# Side-chain swaps in a nanobody against a bacterial TIR domain-containing protein

The target is a bacterial TIR domain-containing protein: MVSDMGIFVSYTTRDHYIDRKLLESVSEVLSEYGSYYIDLLHNDSIDKQRHVEQMLSQAQLLLLMSSNSINESEWVQWELREAKRNCIPIIAVQASFDREETVSNLKFKLASKFKKPIRTKAEMR

The starting nanobody, numbered sequentially like the target, is: QLQLVESGGGLVQAGGSMRLSCAASRNIYRDWMGWHRQAPGKQRELVAKIFFSSTKYADSVKGRFTISRDNTKNTVYLQMNSLKVEDTAVYYCAAKSEREGRKYWGQGTQVTVSS

Here is the predicted structure of the unmutated complex.
Amino acid sequence: MVSDMGIFVSYTTRDHYIDRKLLESVSEVLSEYGSYYIDLLHNDSIDKQRHVEQMLSQAQLLLLMSSNSINESEWVQWELREAKRNCIPIIAVQASFDREETVSNLKFKLASKFKKPIRTKAEMR
Amino acid sequence: QLQLVESGGGLVQAGGSMRLSCAASRNIYRDWMGWHRQAPGKQRELVAKIFFSSTKYADSVKGRFTISRDNTKNTVYLQMNSLKVEDTAVYYCAAKSEREGRKYWGQGTQVTVSS
């Protein structure tokens, strides 16, 4: 099995609390589990659409940052359909205006899914 | 905010071709983009829309019109071939913004097809 988890992050910015600051915090958490793709942070390609398609097709997991408007986003629905078509597992974490709670829920979900303890400051030498 | 600016309209003889362009003020690769038209005294109607590789067309234009986009130029095109007098209308570029969940419209460009 691939040791580097290719995680594709799906989200909508229609909810104001799904912003760059939250996504950077998500990025920091995910860096402990392997490679990851967050389109807002990582897509500097000339053909942005093709790049998203390639990153999603290569992903090992889709992480849905679910929020109040998630079902209204045609972009997110497209990503979910593509993940299903490519047999990519989907996990969801509920996001809210409380960034610390959202990040904590993400850490818990990932630790439970992958049987990893959350790293502490003492463990990060 | 998303701004949309149409160009390419004008007068054309029936049977002719015309290409409309819609320049967006930001990248549009995550958005549904489309063209609508409104003839005098009629309601605005969808002509074509595009999202990723998915396209949809009004029955009245299928086979004659082609929507496309160039995301590197933030531009959507409508290639109109085999034009008919019935295609005479103001053509509007429209976007449904993924970022905001809102619909945005351009100012419109007149297309007049003469017989």

Every structure and outcome here is computed, and none is measured.

1. Relative to the starting template, F52W weakens the predicted association. In CDR2, F52 rests against target Q49, E53, W75 and W78, whereas the mutant cannot be placed reliably. The larger indole may not fit this space.

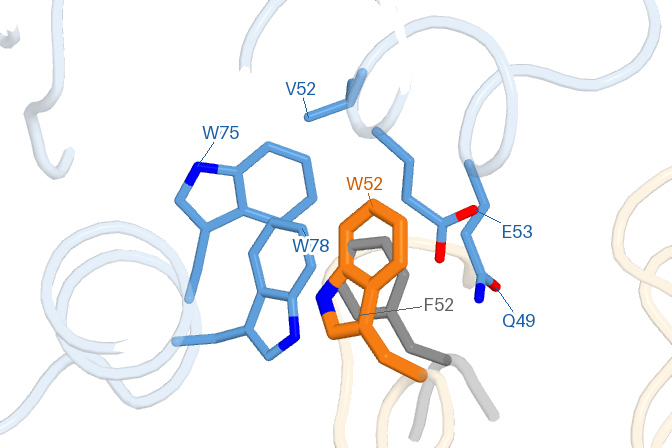
F52W beside target Q49, E53, W75 and W78, with the old side chain gray, the new one orange and target residues blue. Dashes in these pictures mark polar contacts in a single prediction; the text counts only contacts that most of the models share.

2. Mutant Y29K/R30M behaves in the model as a poorer binder than the template. In CDR1, Y29 hydrogen-bonds to target D39 and lies against D39, K48, Q49 and W75, while binder R30 also meets W75. The mutant's position is uncertain, perhaps because lysine cannot replace the broad tyrosine ring, though either swap could be responsible.

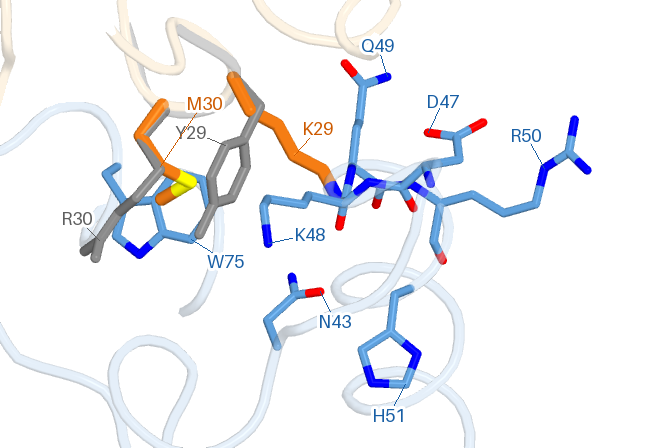
Y29K/R30M laid onto the template's pose, near target K48, Q49 and W75.

3. With F52V, the nanobody is predicted to bind far more tightly than the template. Valine keeps phenylalanine's contacts with target Q49, W75 and W78 but gives up E53, and binder Y29 loses its packing against target D39. A compact aliphatic group probably fits beside the two tryptophans more easily than a ring does. This mutant becomes the template.

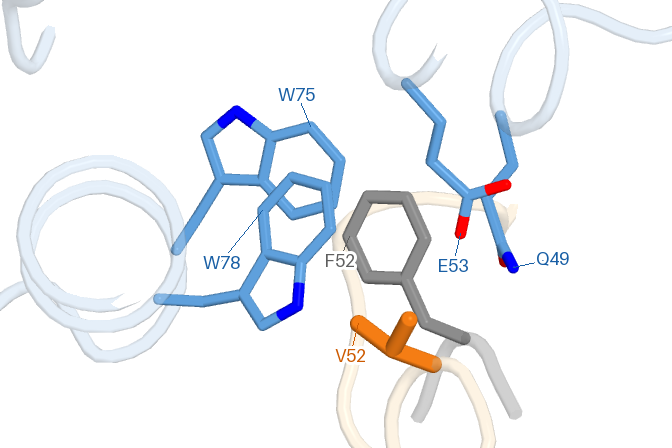
F52V among target Q49, E53, W75 and W78.

4. The computed outcome of Y29F/E98L is a large loss of engagement. Phenylalanine lacks the hydroxyl for bonding to target D39. In CDR3, leucine cannot reproduce E98's hydrogen bonds to target T12 and S73 or its salt bridge to R14. No dependable complex emerges, and the two losses cannot be separated.

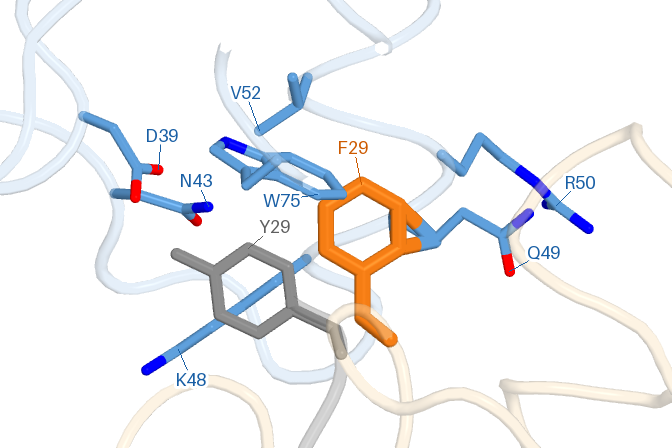
Y29F near target D39, K48, Q49 and W75.

5. For Y29K/R30W, the prediction is sharply reduced binding. The tyrosine that bonds to target D39 is again removed, and the arginine against target W75 becomes a bulky ring. The model finds no settled arrangement, which suggests that an aromatic group at 30 cannot make up for losing one at 29.

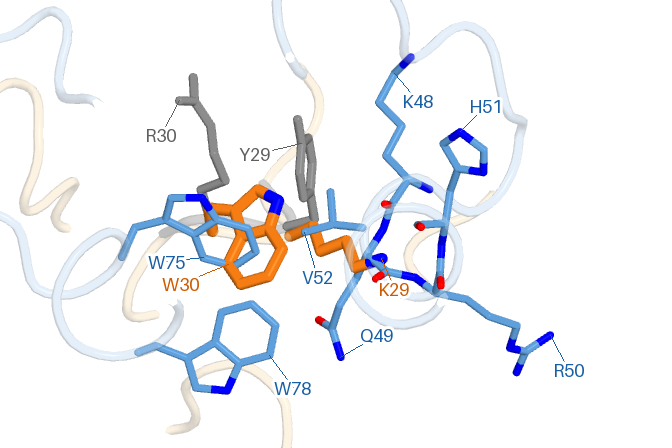
Y29K/R30W superimposed on the template's pose, near target K48, Q49, W75 and W78.

6. R30K/E98I marks a large predicted regression from the template. Lysine preserves the positive charge beside target W75, but isoleucine has no polar group for target T12, R14 or S73. Losing the carboxylate is the likelier cause, although the swaps are paired and the new contacts are uncertain.

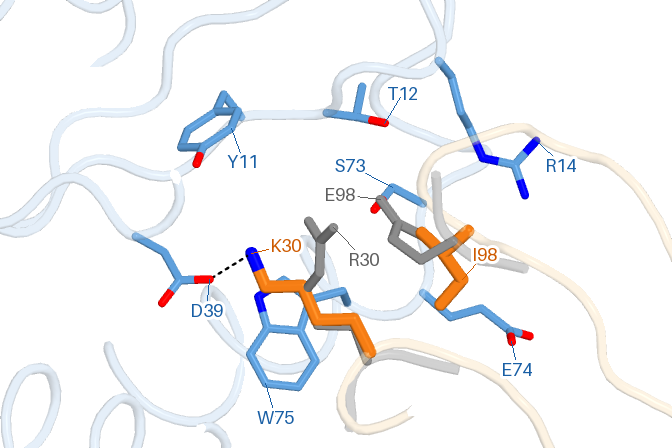
R30K/E98I with target T12, R14, S73 and W75.

7. Relative to the template, R30Y/V52W greatly weakens the modelled association. Both original residues touch target W75, and V52 also meets Q49 and W78. The mutant has no reliable placement. Crowding at 52 would agree with the first mutant, though R30Y may contribute.

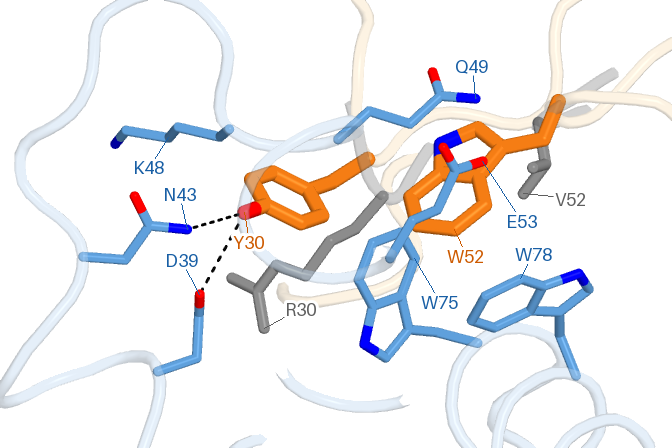
R30Y/V52W around target Q49, W75 and W78.

8. Mutant R99P/G101S is predicted to be a severely compromised binder. Proline, like the arginine it replaces, only grazes target T13 and R14, while serine turns a marginal contact with R14 into a hydrogen bond. These contacts do not explain the loss. Adding proline and removing glycine may restrict the shapes available to CDR3.

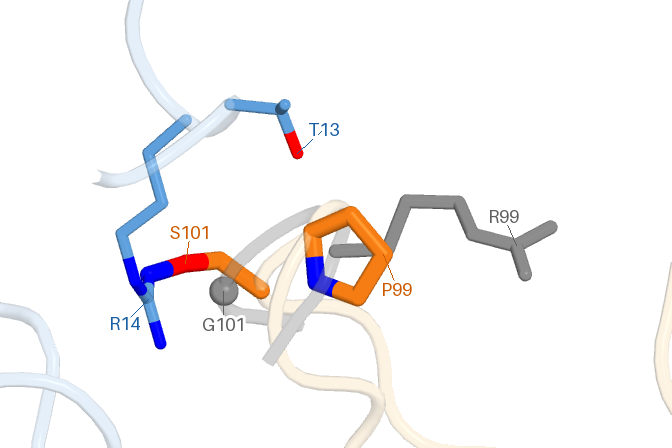
R99P/G101S beside target T13 and R14.

9. With E98D, the nanobody is expected to bind about as well as the template. The shorter acid loses the hydrogen bond to target T12 and the salt bridge to R14, but keeps its backbone bond to R14 and its contacts with S73 and W75. New hydrogen bonds to the backbone of target E74 and W75 plausibly compensate. The template retains E98.

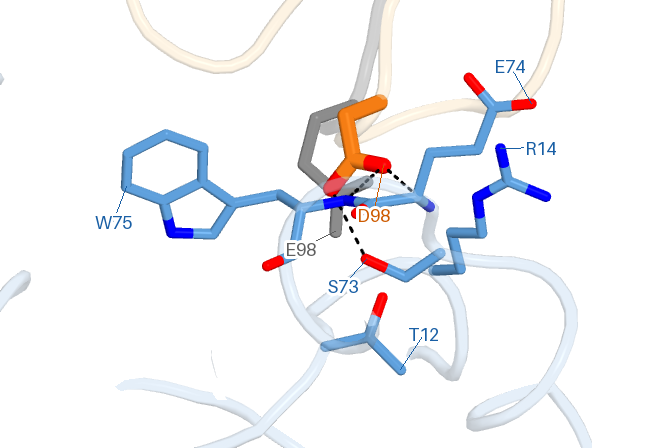
E98D with target T12, R14, S73, E74 and W75.

10. The computed outcome of S53Y/R99A is improved engagement. S53 has no lasting target contact, whereas tyrosine reaches far enough to hydrogen-bond to target Q49 and E53 and lie against E53. At 99, an arginine that only brushes target T13 and R14 gives way to alanine, with a backbone hydrogen bond to T13. Either gain could matter, and both swaps enter the template.

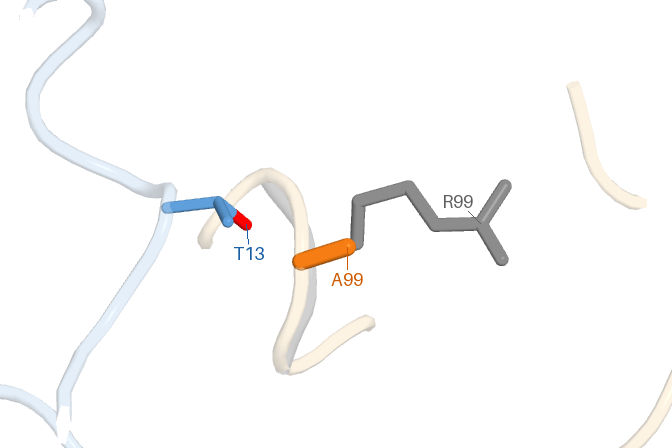
R99A beside target T13.

11. For F51W, the model calls for much weaker binding. In CDR2, F51 sits against target E74, W75 and W78, but tryptophan loses W75. Binder E98 also loses its bond to target T12, while binder W32 and R69 gain bonds to target E74 and Q49, respectively. The larger ring may shift the interface at a cost those gains cannot repay.

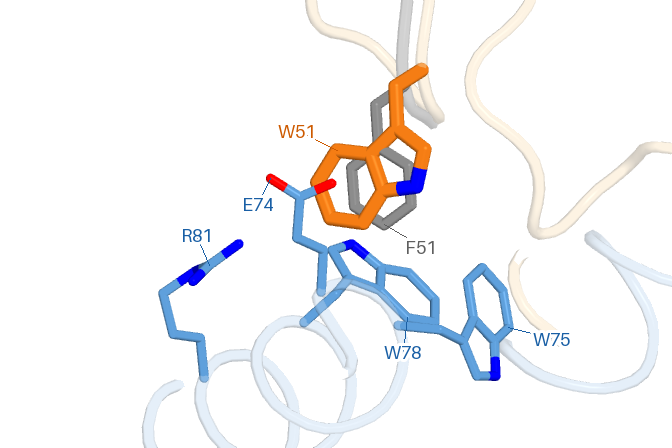
F51W near target E74, W75, W78 and R81.

12. Y29W/F51H is a steep predicted regression from the template. W29 keeps the tyrosine's packing and adds target V52, but loses the hydrogen bond to D39. H51 retains target E74 and W75 but no longer reaches W78, and binder N27 leaves target K48. Aromatic character alone thus seems insufficient at one or both positions.

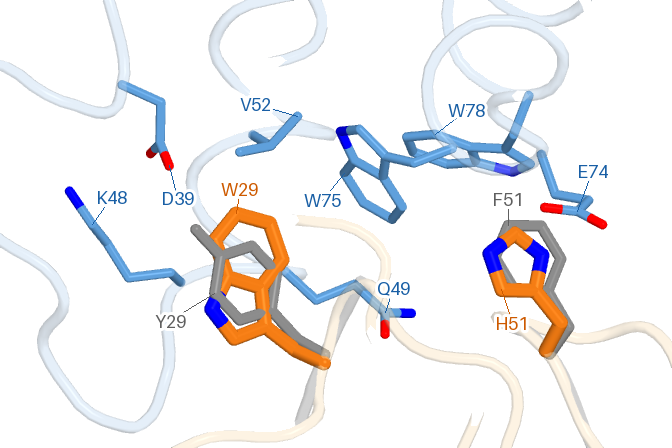
Y29W/F51H with target D39, V52, E74, W75 and W78.

13. Relative to the template, Y53N/K96Y weakens the predicted association. Asparagine keeps the hydrogen bonds to target Q49 and E53 but lacks the ring's packing against E53. In CDR3, K96 forms a salt bridge with target E74 while lying near the like-charged R14; tyrosine merely skims R14. Binder A99 loses its bond to target T13, although binder W32 and R69 gain bonds. The lost packing may matter, but neither swap is tested alone.

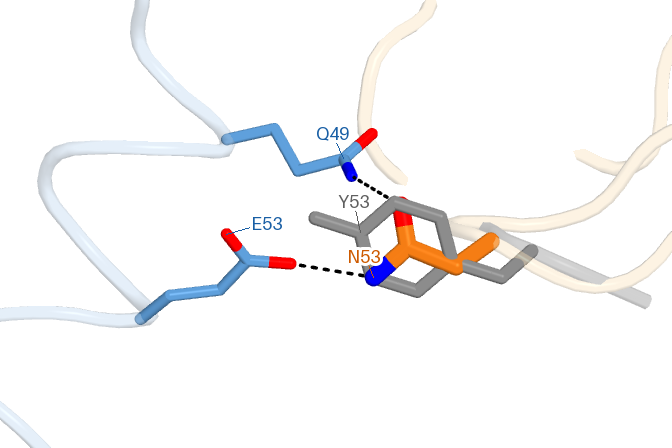
Y53N beside target Q49 and E53.

14. Mutant V52L/K96Q behaves in the model as an improved binder. In this template valine touches only target W75 and W78, and the longer leucine adds Q49. Neutral glutamine gives up the salt bridge to target E74 but removes a positive charge near R14. Binder W32 gains a hydrogen bond to target E74, while binder F51 loses target W78. Fuller packing, less repulsion or both could explain the gain, and both swaps join the template.

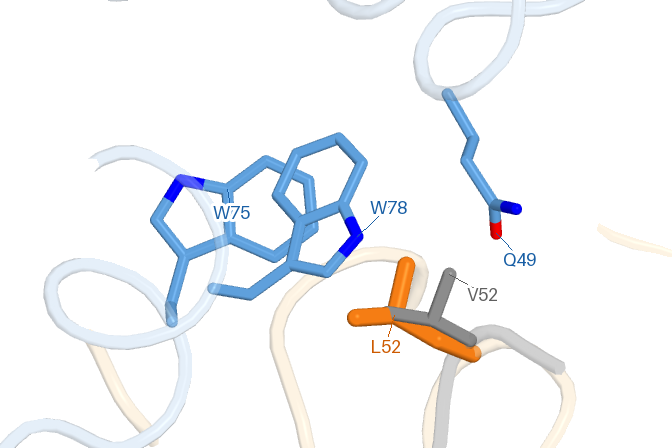
V52L among target Q49, W75 and W78.

15. With Y29F/E98Q, the nanobody is predicted to bind far more loosely than the template. Both swaps nearly preserve shape, yet they remove the hydroxyl that bonds to target D39 and the charge that pairs with target R14. No trustworthy complex results, suggesting that at least one of these polar interactions is important.

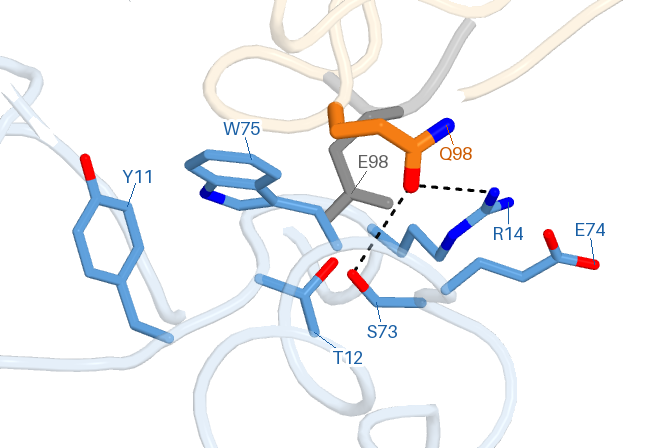
E98Q near target T12, R14, S73 and W75.

16. The computed outcome of N27D/R30G is a large loss of engagement. In the template, N27 rests against target K48 and R30 against target W75; the mutant's contacts cannot be assigned with confidence. Aspartate might seem to suit a nearby lysine, but glycine removes a packing side chain and may loosen CDR1. Their separate effects are unknown.

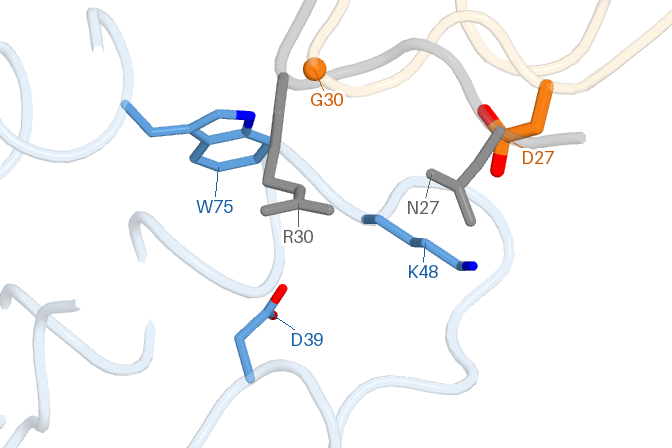
N27D/R30G with target D39, K48 and W75.

The best design overall is mutant 14, which differs from the start by F52L, S53Y, K96Q and R99A. Its interface is modelled with confidence, and its predicted binding is far better than that of the start.

Its sequence is: QLQLVESGGGLVQAGGSMRLSCAASRNIYRDWMGWHRQAPGKQRELVAKIFLYSTKYADSVKGRFTISRDNTKNTVYLQMNSLKVEDTAVYYCAAQSEAEGRKYWGQGTQVTVSS

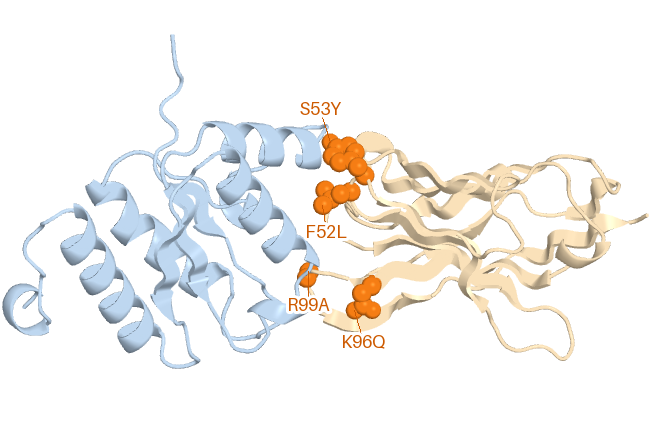
The final complex, with the target pale blue, the binder pale orange and side chains that differ from the start as orange spheres.

The predictions favor a binder that surrounds target W75 using positions 29, 30, 51, 52 and 98. They favor tyrosine at 29, bonding to target D39, phenylalanine at 51, and an aliphatic residue such as leucine or valine at 52, against target W75 and W78. Position 98 suits an acid, either glutamate or aspartate, near target R14 and S73. Binder W32 adds a hydrogen bond to target E74, and framework residues R69 and N71 bond to target Q49.

With the weaker evidence of paired swaps, the predictions also favor tyrosine at 53 facing target Q49 and E53, glutamine at 96, alanine at 99, and retention of N27 and R30. They argue against tryptophan at 51 or 52, combining proline at 99 with serine at 101, and swaps that sacrifice the tyrosine at 29 or the negative charge at 98.